# A nanobody against a GIY-YIG domain protein from Ekhidna

A phenylalanine two residues from the end of the target chain marks this site, where it faces several nanobody side chains. The target is a GIY-YIG catalytic domain-containing protein from Ekhidna. All structures and binding effects here are computed, not measured.

Target sequence: MKNQSADEIFIYVLRLENGMYYVGQTNDLTRRFRNHHSKSSGAEWTRLHRPIEILRRFRTGLNDPDLALKYENECTLRCIHEFGWKNVRGGDYIYVDEEQHYLHLIQDSNLGNCICPVKVKDGIDISTIERCVFTLELEDEKYFVGTTKNLNLAILSELNGRGADWTRIFKPIRLIRVVSVNYDLEFESLHLQELKRAFLKYRCEDVRGGRFNLIHPESHWRMVVLQLEFNF

Starting nanobody: QVQLVETGGGLVQAGGSLRLSCAASGNINDNTPTGWFRQAPGKQRELVAAILILGRTYYADSVKGRFTISRDNTKGSVYLQMNSLKPEDTAVYYCAATYEYSSGERTTYWGRGTQVTVSS

Modelled complex:
């Protein structure tokens, strides 16, 4: 049995305040954990969210930090899957700003199709979705039905005020429905079908999407009747 | 092909009443949206009142409380009862109905219109 080298690198996972997590690497766990409590050493993420405990640690068998980075990144991505992407920082994924962090993850990892800017209703699997019609639950029991060829970028745009007027007024809180689109020609008909479904399931005045984008309730209801009932 | 024929238009004094009728050659049922539109000289045609799928009704704000849409599915007829008429209600009134065919195609048919004139 071989004793641990003084220079051997560990990958560690910290549990932080506010339901947050940090993944790092070190050859001295005790010193590194102390450093994370410092305002001037440690990581920006652990300065914002105070460390509570070392949740996990893994031996790498390596002395080279550059080689260990691969394992640090893999551990970070596993923690993102387990705890949610908003709650985890580590390895190369250290942007504090949520939008920058999300964009980095979808650009630079195989998680891009598996993470969503908002909560996802139980039973929805976005991992294989490219083209779709989607339904968002918004603030104040409002709803938005959109189409996209890149679900997560579309939802990010709606969340950050670069999408529809409706979602700027009532911010997205959860993805509640996704319908895959096999061919580009199907978008318009499936979008309309999903809008009709939402109008029947919810109150018509609480749903927007596509050509039904007027904010004022009476103007919206008139347009729904003209467009859907009379093809006007 | 469905034909719609409006009757009941005419000249009436402000504050008066008229009842418009629309006879449809096709069947009307709960899946046949029906409605009344109007067009005043120099203006775009506007929706006045409608009976929608599943019996929901729509009324334009300008006519709420004064106009009532109804229909008789057995006769294939649609009615617009117009009370408390105003000069602003002067227009040609058109009946419309939307039919869905077995192919899934929806077609809206229009009548030729009936003139309603409300004098001061």
């Amino acid at each position: 049995m071989k004793n641990q080298s003084a220079d051997e690198i560990f990958i560690y996972v910290l549990r932080l305040e506010n339901g947050m997590y940090y993944v790092g690497q070190t050859n001295d766990l005790t010193r590194r954990f102390r450093n994370h409590h410092s305002k001037s050493s440690g990581a920006e993420w652990t300065r914002l969210h105070r460390p509570i405990e070392i949740l996990r640690r893994f031996r790498t068998g390596l002395n080279d930090p550059d080689l260990a980075l691969k394992y640090e990144n893999e551990c970070t991505l596993r923690c993102i899957h387990e705890f949610g992407w908003k709650n985890v920082r580590g390895g190369d994924y250290i942007y504090v700003d949520e939008e920058q962090h999300y964009l980095h993850l979808i650009q630079d990892s195989n998680l891009g199709n598996c993470i969503c800017p908002v909560k996802v209703k139980d039973g929805i699997d976005i991992s294989t979705i490219e083209r779709c019609v989607f339904t968002l639950e918004l603030e104040d029991e409002k709803y938005f039905v959109g189409t996209t060829k890149n679900l997560n970028l579309a939802i990010l745009s709606e969340l950050n005020g670069r999408g529809a007027d409706w979602t700027r007024i009532f911010k997205p809180i959860r993805l509640i429905r996704v319908v895959s689109v096999n061919y580009d020609l199907e978008f318009e008909s499936l979008h309309l079908q999903e809008l009709k479904r939402a109008f029947l399931k919810y109150r018509c005045e609480d749903v927007r999407g596509g050509r039904f984008n007027l904010i004022h309730p009476e103007s919206h209801w008139r347009m729904v009747v003209l467009q859907l009932e009379f093809n006007f | 092909q469905v034909q719609l024929v409006e009757t009941g238009g005419g000249l009436v004094q402000a504050g008066g009443s008229l009842r418009l009728s629309c006879a449809a050659s096709g069947n009307i049922n709960d899946n046949t949206p029906t409605g009344w539109f109007r067009q005043a000289p120099g203006k775009q045609r506007e929706l006045v009142a409608a009976i929608l799928i599943l019996g929901r009704t729509y009324y334009a704000d300008s006519v709420k409380g004064r106009f009532t849409i109804s229909r008789d599915n057995t006769k294939g007829s649609v009615y617009l009862q117009m009370n408390s008429l105003k000069p602003e209600d002067t227009a040609v009134y058109y009946c419309a109905a939307t039919y869905e065919y077995s192919s899934g195609e929806r077609t809206t048919y229009w009548g030729r219109g009936t003139q309603v004139t409300v004098s001061s």

Numbering is sequential along each chain rather than by an antibody scheme. Residues cited from 199 upward are the target's, and those up to 120 are the nanobody's.

At the start, P33, F37, A50, A96 and T108 surround that phenylalanine, F230. CDR2 lies along the helix carrying W221 and V225, while CDR3 hydrogen-bonds to the backbone near E229. Each mutant is made from and compared with the reference, the best design so far.

## The loops around E229

What does A50G/T98D/R106E do?

Prediction: It greatly underperforms in silico and is set aside. In the reference, A50 rests against F230, T98 hydrogen-bonds to the backbone of E229, and R106 to that of L228, E229 and N231. The mutant cannot be placed reliably. Two new acids near E229 may be repelled, and glycine removes a methyl group from beside F230, but these effects cannot be separated.

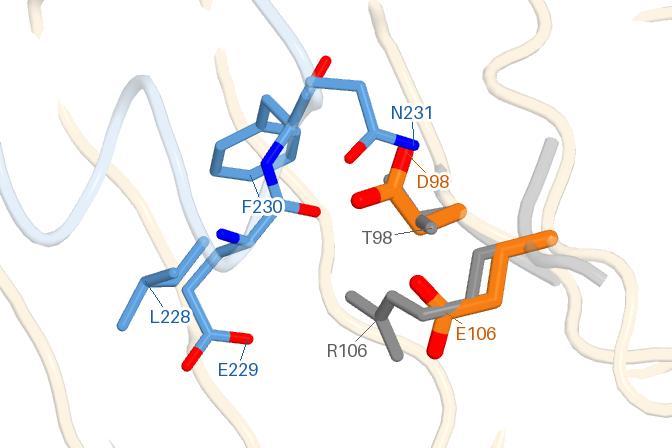
R106E and T98D overlaid on the reference pose near L228, E229, F230 and N231, with old side chains gray, new ones orange and target residues blue. Here and below, any dashes link polar atoms that lie close in one sampled model; the text goes by what most predictions agree on, which may be fewer bonds.

How does N29S/I53R/Y99F compare?

Prediction: It is far superior by the score and becomes the reference. Positions 29 and 99 make no lasting target contact before or after, and position 53 only grazes E229 either way. Elsewhere, E46 gains a salt bridge to R222, and L47 gains contact with W221 and a backbone hydrogen bond to R222. L52 and R56 leave W221, and Y58 leaves R222. Arginine plausibly suits the acidic neighborhood, but no single replacement can be credited.

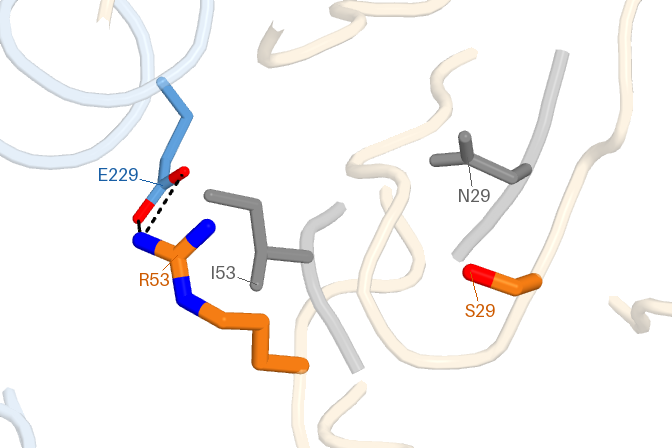
I53R and N29S, shown with target E229.

## CDR2 and the W221 helix

What follows from R53N/Y58F/R106K?

Prediction: The mutant is predicted to weaken binding and is not kept. N53 loses the faint contact with E229. F58 keeps W221 and V225 but trades C204 for R222. K106 merely brushes N231, whereas arginine made a salt bridge and a hydrogen bond with E229. The E46–R222 bridge and R56's bond to the F199 backbone also disappear, so the cost may be shared among several polar contacts.

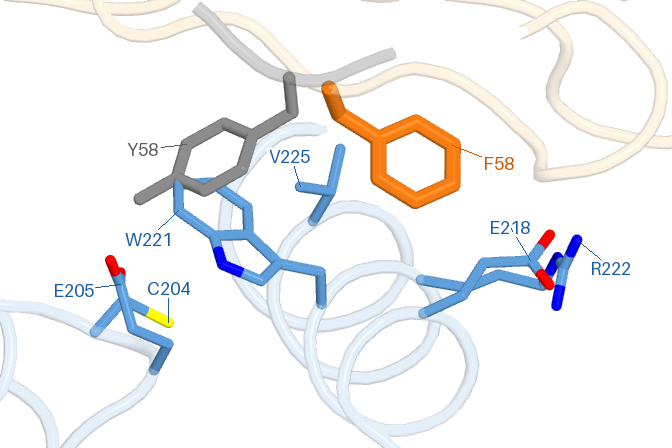
Y58F among target C204, E205, E218, W221, R222 and V225.

What about Y58I alone?

Prediction: It underperforms in silico, and tyrosine stays. Y58 spans C204, W221 and V225, while isoleucine reaches only W221. The E46 bridge goes too, along with L47's contacts with W221 and R222. A short, branched side chain probably cannot cover this surface as a broad ring does.

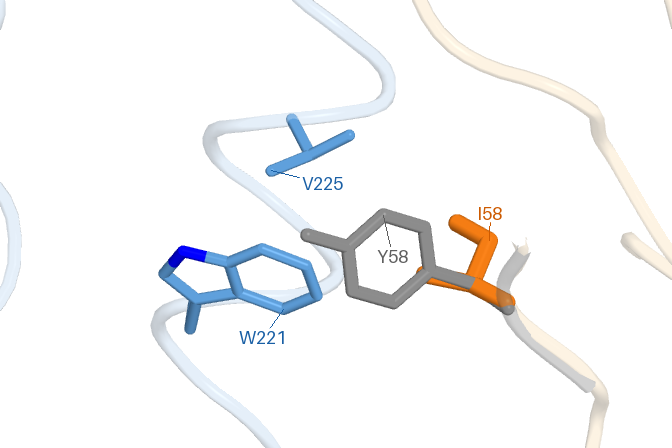
Y58I beside W221 and V225, with the reference laid onto the mutant's pose.

What is the effect of L52V?

Prediction: This replacement is predicted to improve binding, and it joins the reference. Leucine touches V225 and E229, and valine only E229. R56 gains a hydrogen bond to the Y202 backbone, T98 meets F230 and T108 meets F232. In exchange, F37 leaves F230, T98 loses its bond to E229, and R106 loses its salt bridge. The smaller side chain may let neighboring loops settle more favorably.

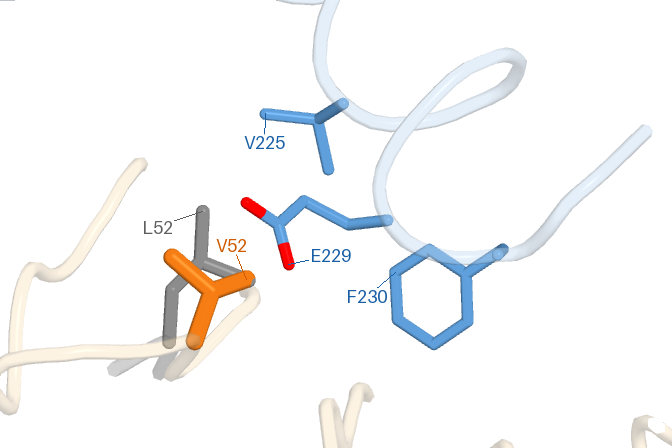
L52V next to V225, E229 and F230.

## The rim of F230 and the adjoining helix

How does P33L fare?

Prediction: Binding is predicted to weaken sharply, so proline remains. P33 in CDR1 lies against both E229 and F230, whereas leucine keeps only E229. Proline's compact ring may both fit this spot and hold the loop in shape, something greater hydrophobic bulk would not supply.

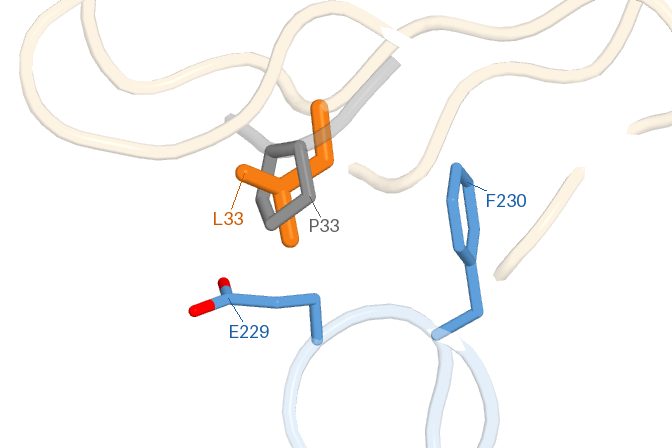
P33L beside E229 and F230.

What happens with T34V/L54N/Y58L?

Prediction: The mutant is far inferior by the score and is dropped. Position 34 still only skims F230, and N54 loses leucine's light touch on L200. L58 contacts R222 and V225, giving up C204 and W221. The nanobody shifts, bringing F37 to F230, R45 to F232 and V52 to W221, but breaking the E46 and L47 links to R222. Losing the ring at 58 may contribute, as with isoleucine.

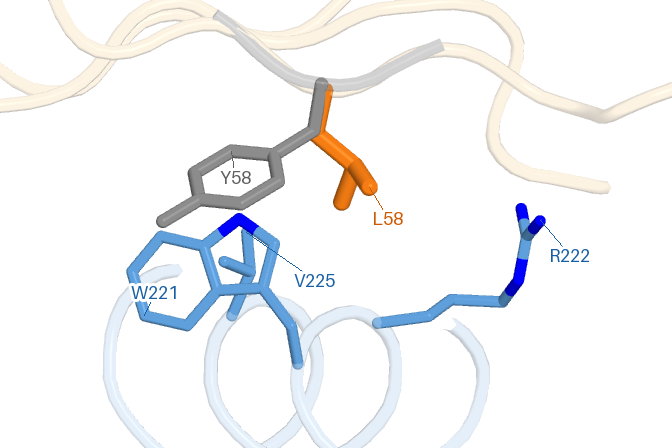
Y58L near W221, R222 and V225, with the reference laid onto the mutant's pose.

What does G35N/R106Y/T108F bring?

Prediction: It is predicted to impair binding severely and is discarded. In the reference, G35 lies at the edge of F230, R106 bonds to the E229 backbone, and T108 bonds to the F230 backbone while touching F232. No dependable pose emerges for the mutant. Phenylalanine lacks threonine's hydroxyl, and a side chain at 35 may crowd F230, though both explanations are inferences.

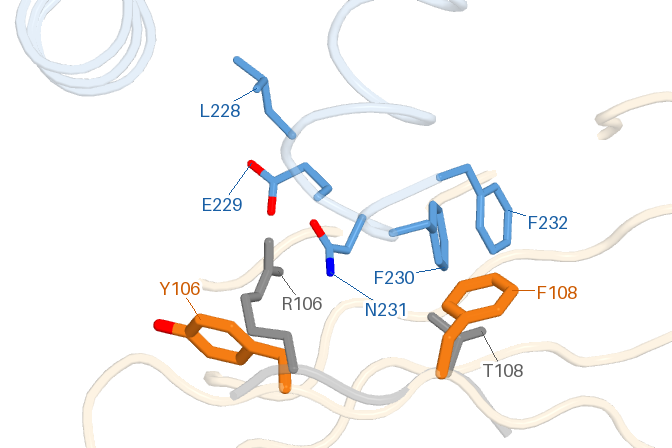
R106Y and T108F overlaid on the reference pose, with L228, E229, F230, N231 and F232.

## CDR2 and its CDR1 neighbors

How does V52Y/R53S/Y58N perform?

Prediction: The reference outperforms it in silico and stands. Y52 adds V225 to its contact with E229. In the current reference, R53 lies against L200 and forms a salt bridge with E229, while serine offers only a hydrogen bond to E229. N58 retains just W221. F37 also leaves F232, and A50 leaves F230. The added bulk at 52 apparently does not offset these losses.

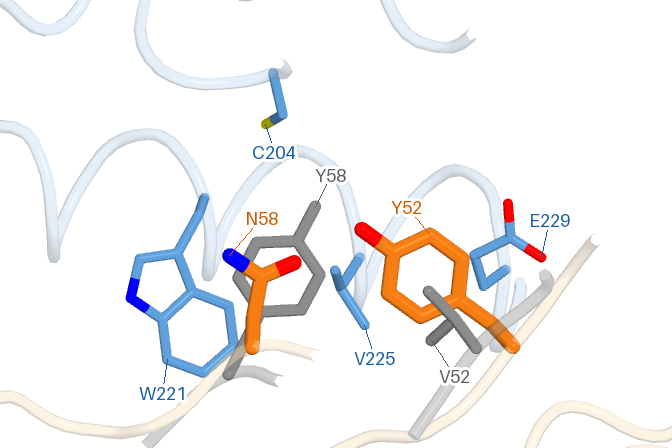
Y58N and V52Y with C204, W221, V225 and E229.

And G35K/A50G/Y58F?

Prediction: A large weakening of binding is predicted, and nothing is carried forward. The mutant has no trustworthy placement, so its contacts are unknown. It inserts a long, charged side chain near F230, removes the A50 methyl that touches F230, and strips the hydroxyl from Y58. An earlier Y58F mutant still docks, which casts more suspicion on positions 35 and 50.

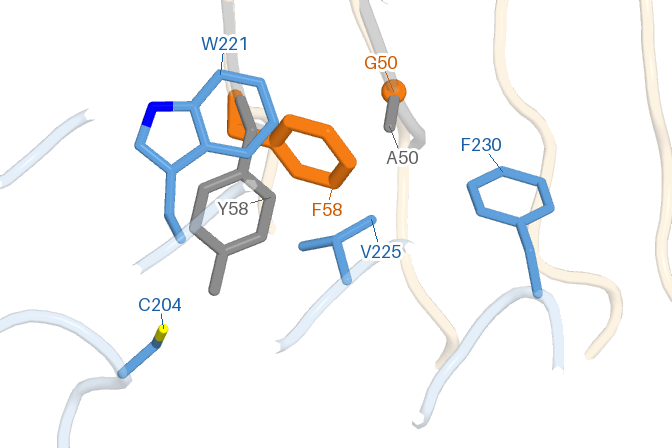
Y58F and A50G overlaid on the reference pose, with C204, W221, V225 and F230.

What comes of T34Y/R56Y/Y58H?

Prediction: By the score it is inferior, leaving the reference unchanged. Y34 stays marginal to F230, and H58 preserves tyrosine's contacts with C204, W221 and V225. R56 hydrogen-bonds to the backbone of F199, L200 and Y202, whereas Y56 only brushes L200. T98 regains its bond to E229, but A50 and T98 leave F230, and T108 leaves F232. Losing arginine's hydrogen-bond donors is a plausible cause, though it is not isolated.

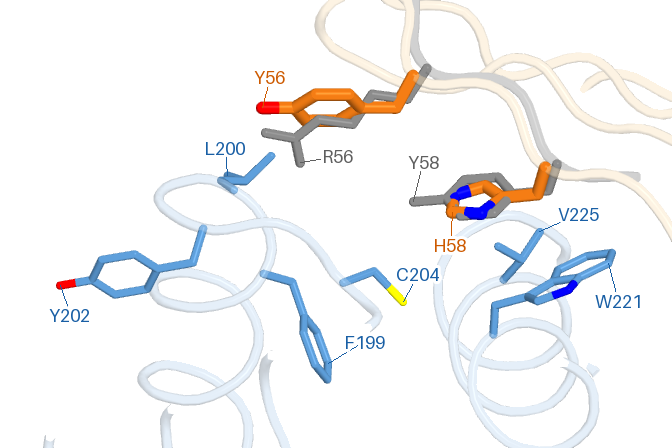
Y58H and R56Y with F199, L200, Y202, C204, W221 and V225.

Where does P33Q/Y58G/Y59S land?

Prediction: It is predicted to impair binding and is not adopted. Q33 still touches E229 and F230, and position 59 remains peripheral to W221. Glycine at 58 gives up C204 and V225 and scarcely reaches W221. L47 and V52 move onto V225 and F37 onto F230, but L47 leaves L226, and the E46 and R53 salt bridges break. The new contacts seem not to make up for the missing ring and charge pairs.

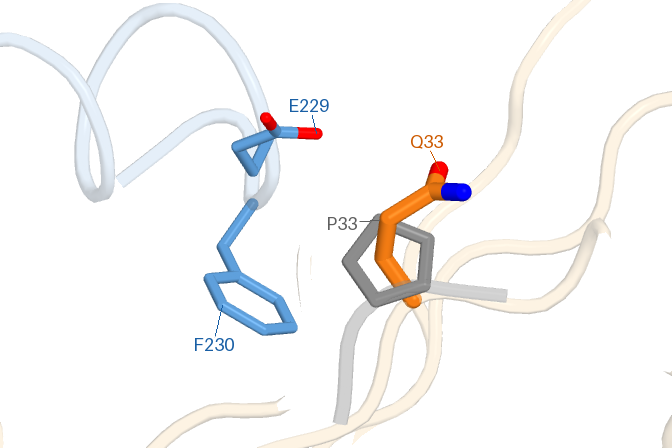
P33Q beside E229 and F230.

What is the result of P33T/V52P/T98L?

Prediction: The mutant underperforms by a wide margin in silico and is set aside. T33 keeps proline's contacts and adds a hydrogen bond to E229, P52 adds W221, and L98 moves from F230 to E229. The pose shifts, and E46 and L47 lose their hold on R222. Extra local contacts do not ensure a better interface, and moving a proline from one loop to another may reshape both.

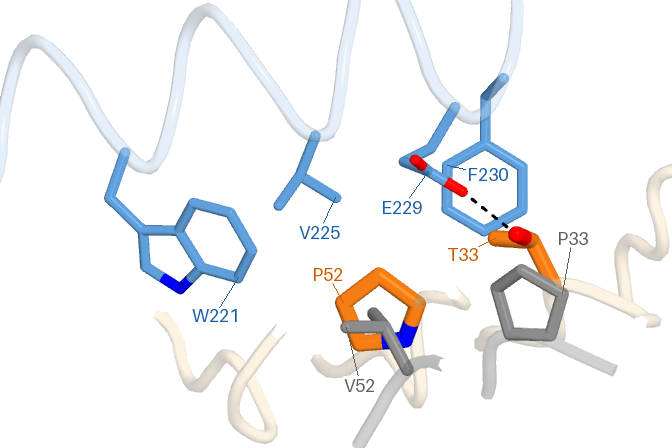
P33T and V52P with W221, V225, E229 and F230.

How does N31D/V52L/Y58L turn out?

Prediction: It is far inferior by the score, and the reference holds. N31 has no stable target contact, V52 touches E229, and Y58 covers C204, W221 and V225. The mutant yields no credible pose. It undoes the favorable L52V and removes the ring at 58, but either leucine appears in earlier designs that dock, so the contacts leave the size of the loss unexplained.

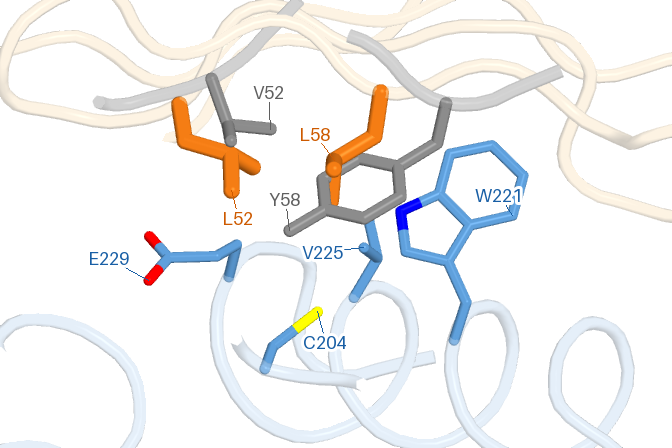
Y58L and V52L with C204, W221, V225 and E229.

## What the target wants

The best design carries N29S/L52V/I53R/Y99F. It far outperforms the starting nanobody in silico, and its interface is modelled with confidence.

Final nanobody: QVQLVETGGGLVQAGGSLRLSCAASGNISDNTPTGWFRQAPGKQRELVAAIVRLGRTYYADSVKGRFTISRDNTKGSVYLQMNSLKPEDTAVYYCAATFEYSSGERTTYWGRGTQVTVSS

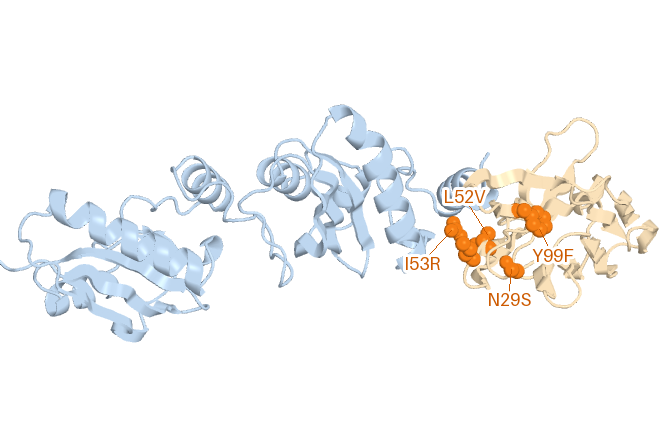
The whole complex, with the target pale blue, the nanobody pale orange and side chains that differ from the start as orange spheres.

The predictions favor compact side chains around target F230 and E229: proline at 33, alanine at 50, valine at 52, and threonine at 98 and 108. They favor tyrosine at 58, spread across C204, W221 and V225. Single replacements support the choices at 33, 52 and 58, while the others rest on combined mutants and modelled contacts.

Arginines supply much of the polar interface, with R53 pairing with E229, R56 bonding to the backbone of F199, L200 and Y202, and R106 to that of E229. In the framework, E46 pairs with R222, and hydrophobic F37, L47 and W110 together cover W221, L226 and F232.

The predictions argue against replacing P33 or losing the ring at 58. More tentatively, they disfavor acids near E229, a side chain at 35, glycine at 50, and changes that pull E46 and L47 away from R222.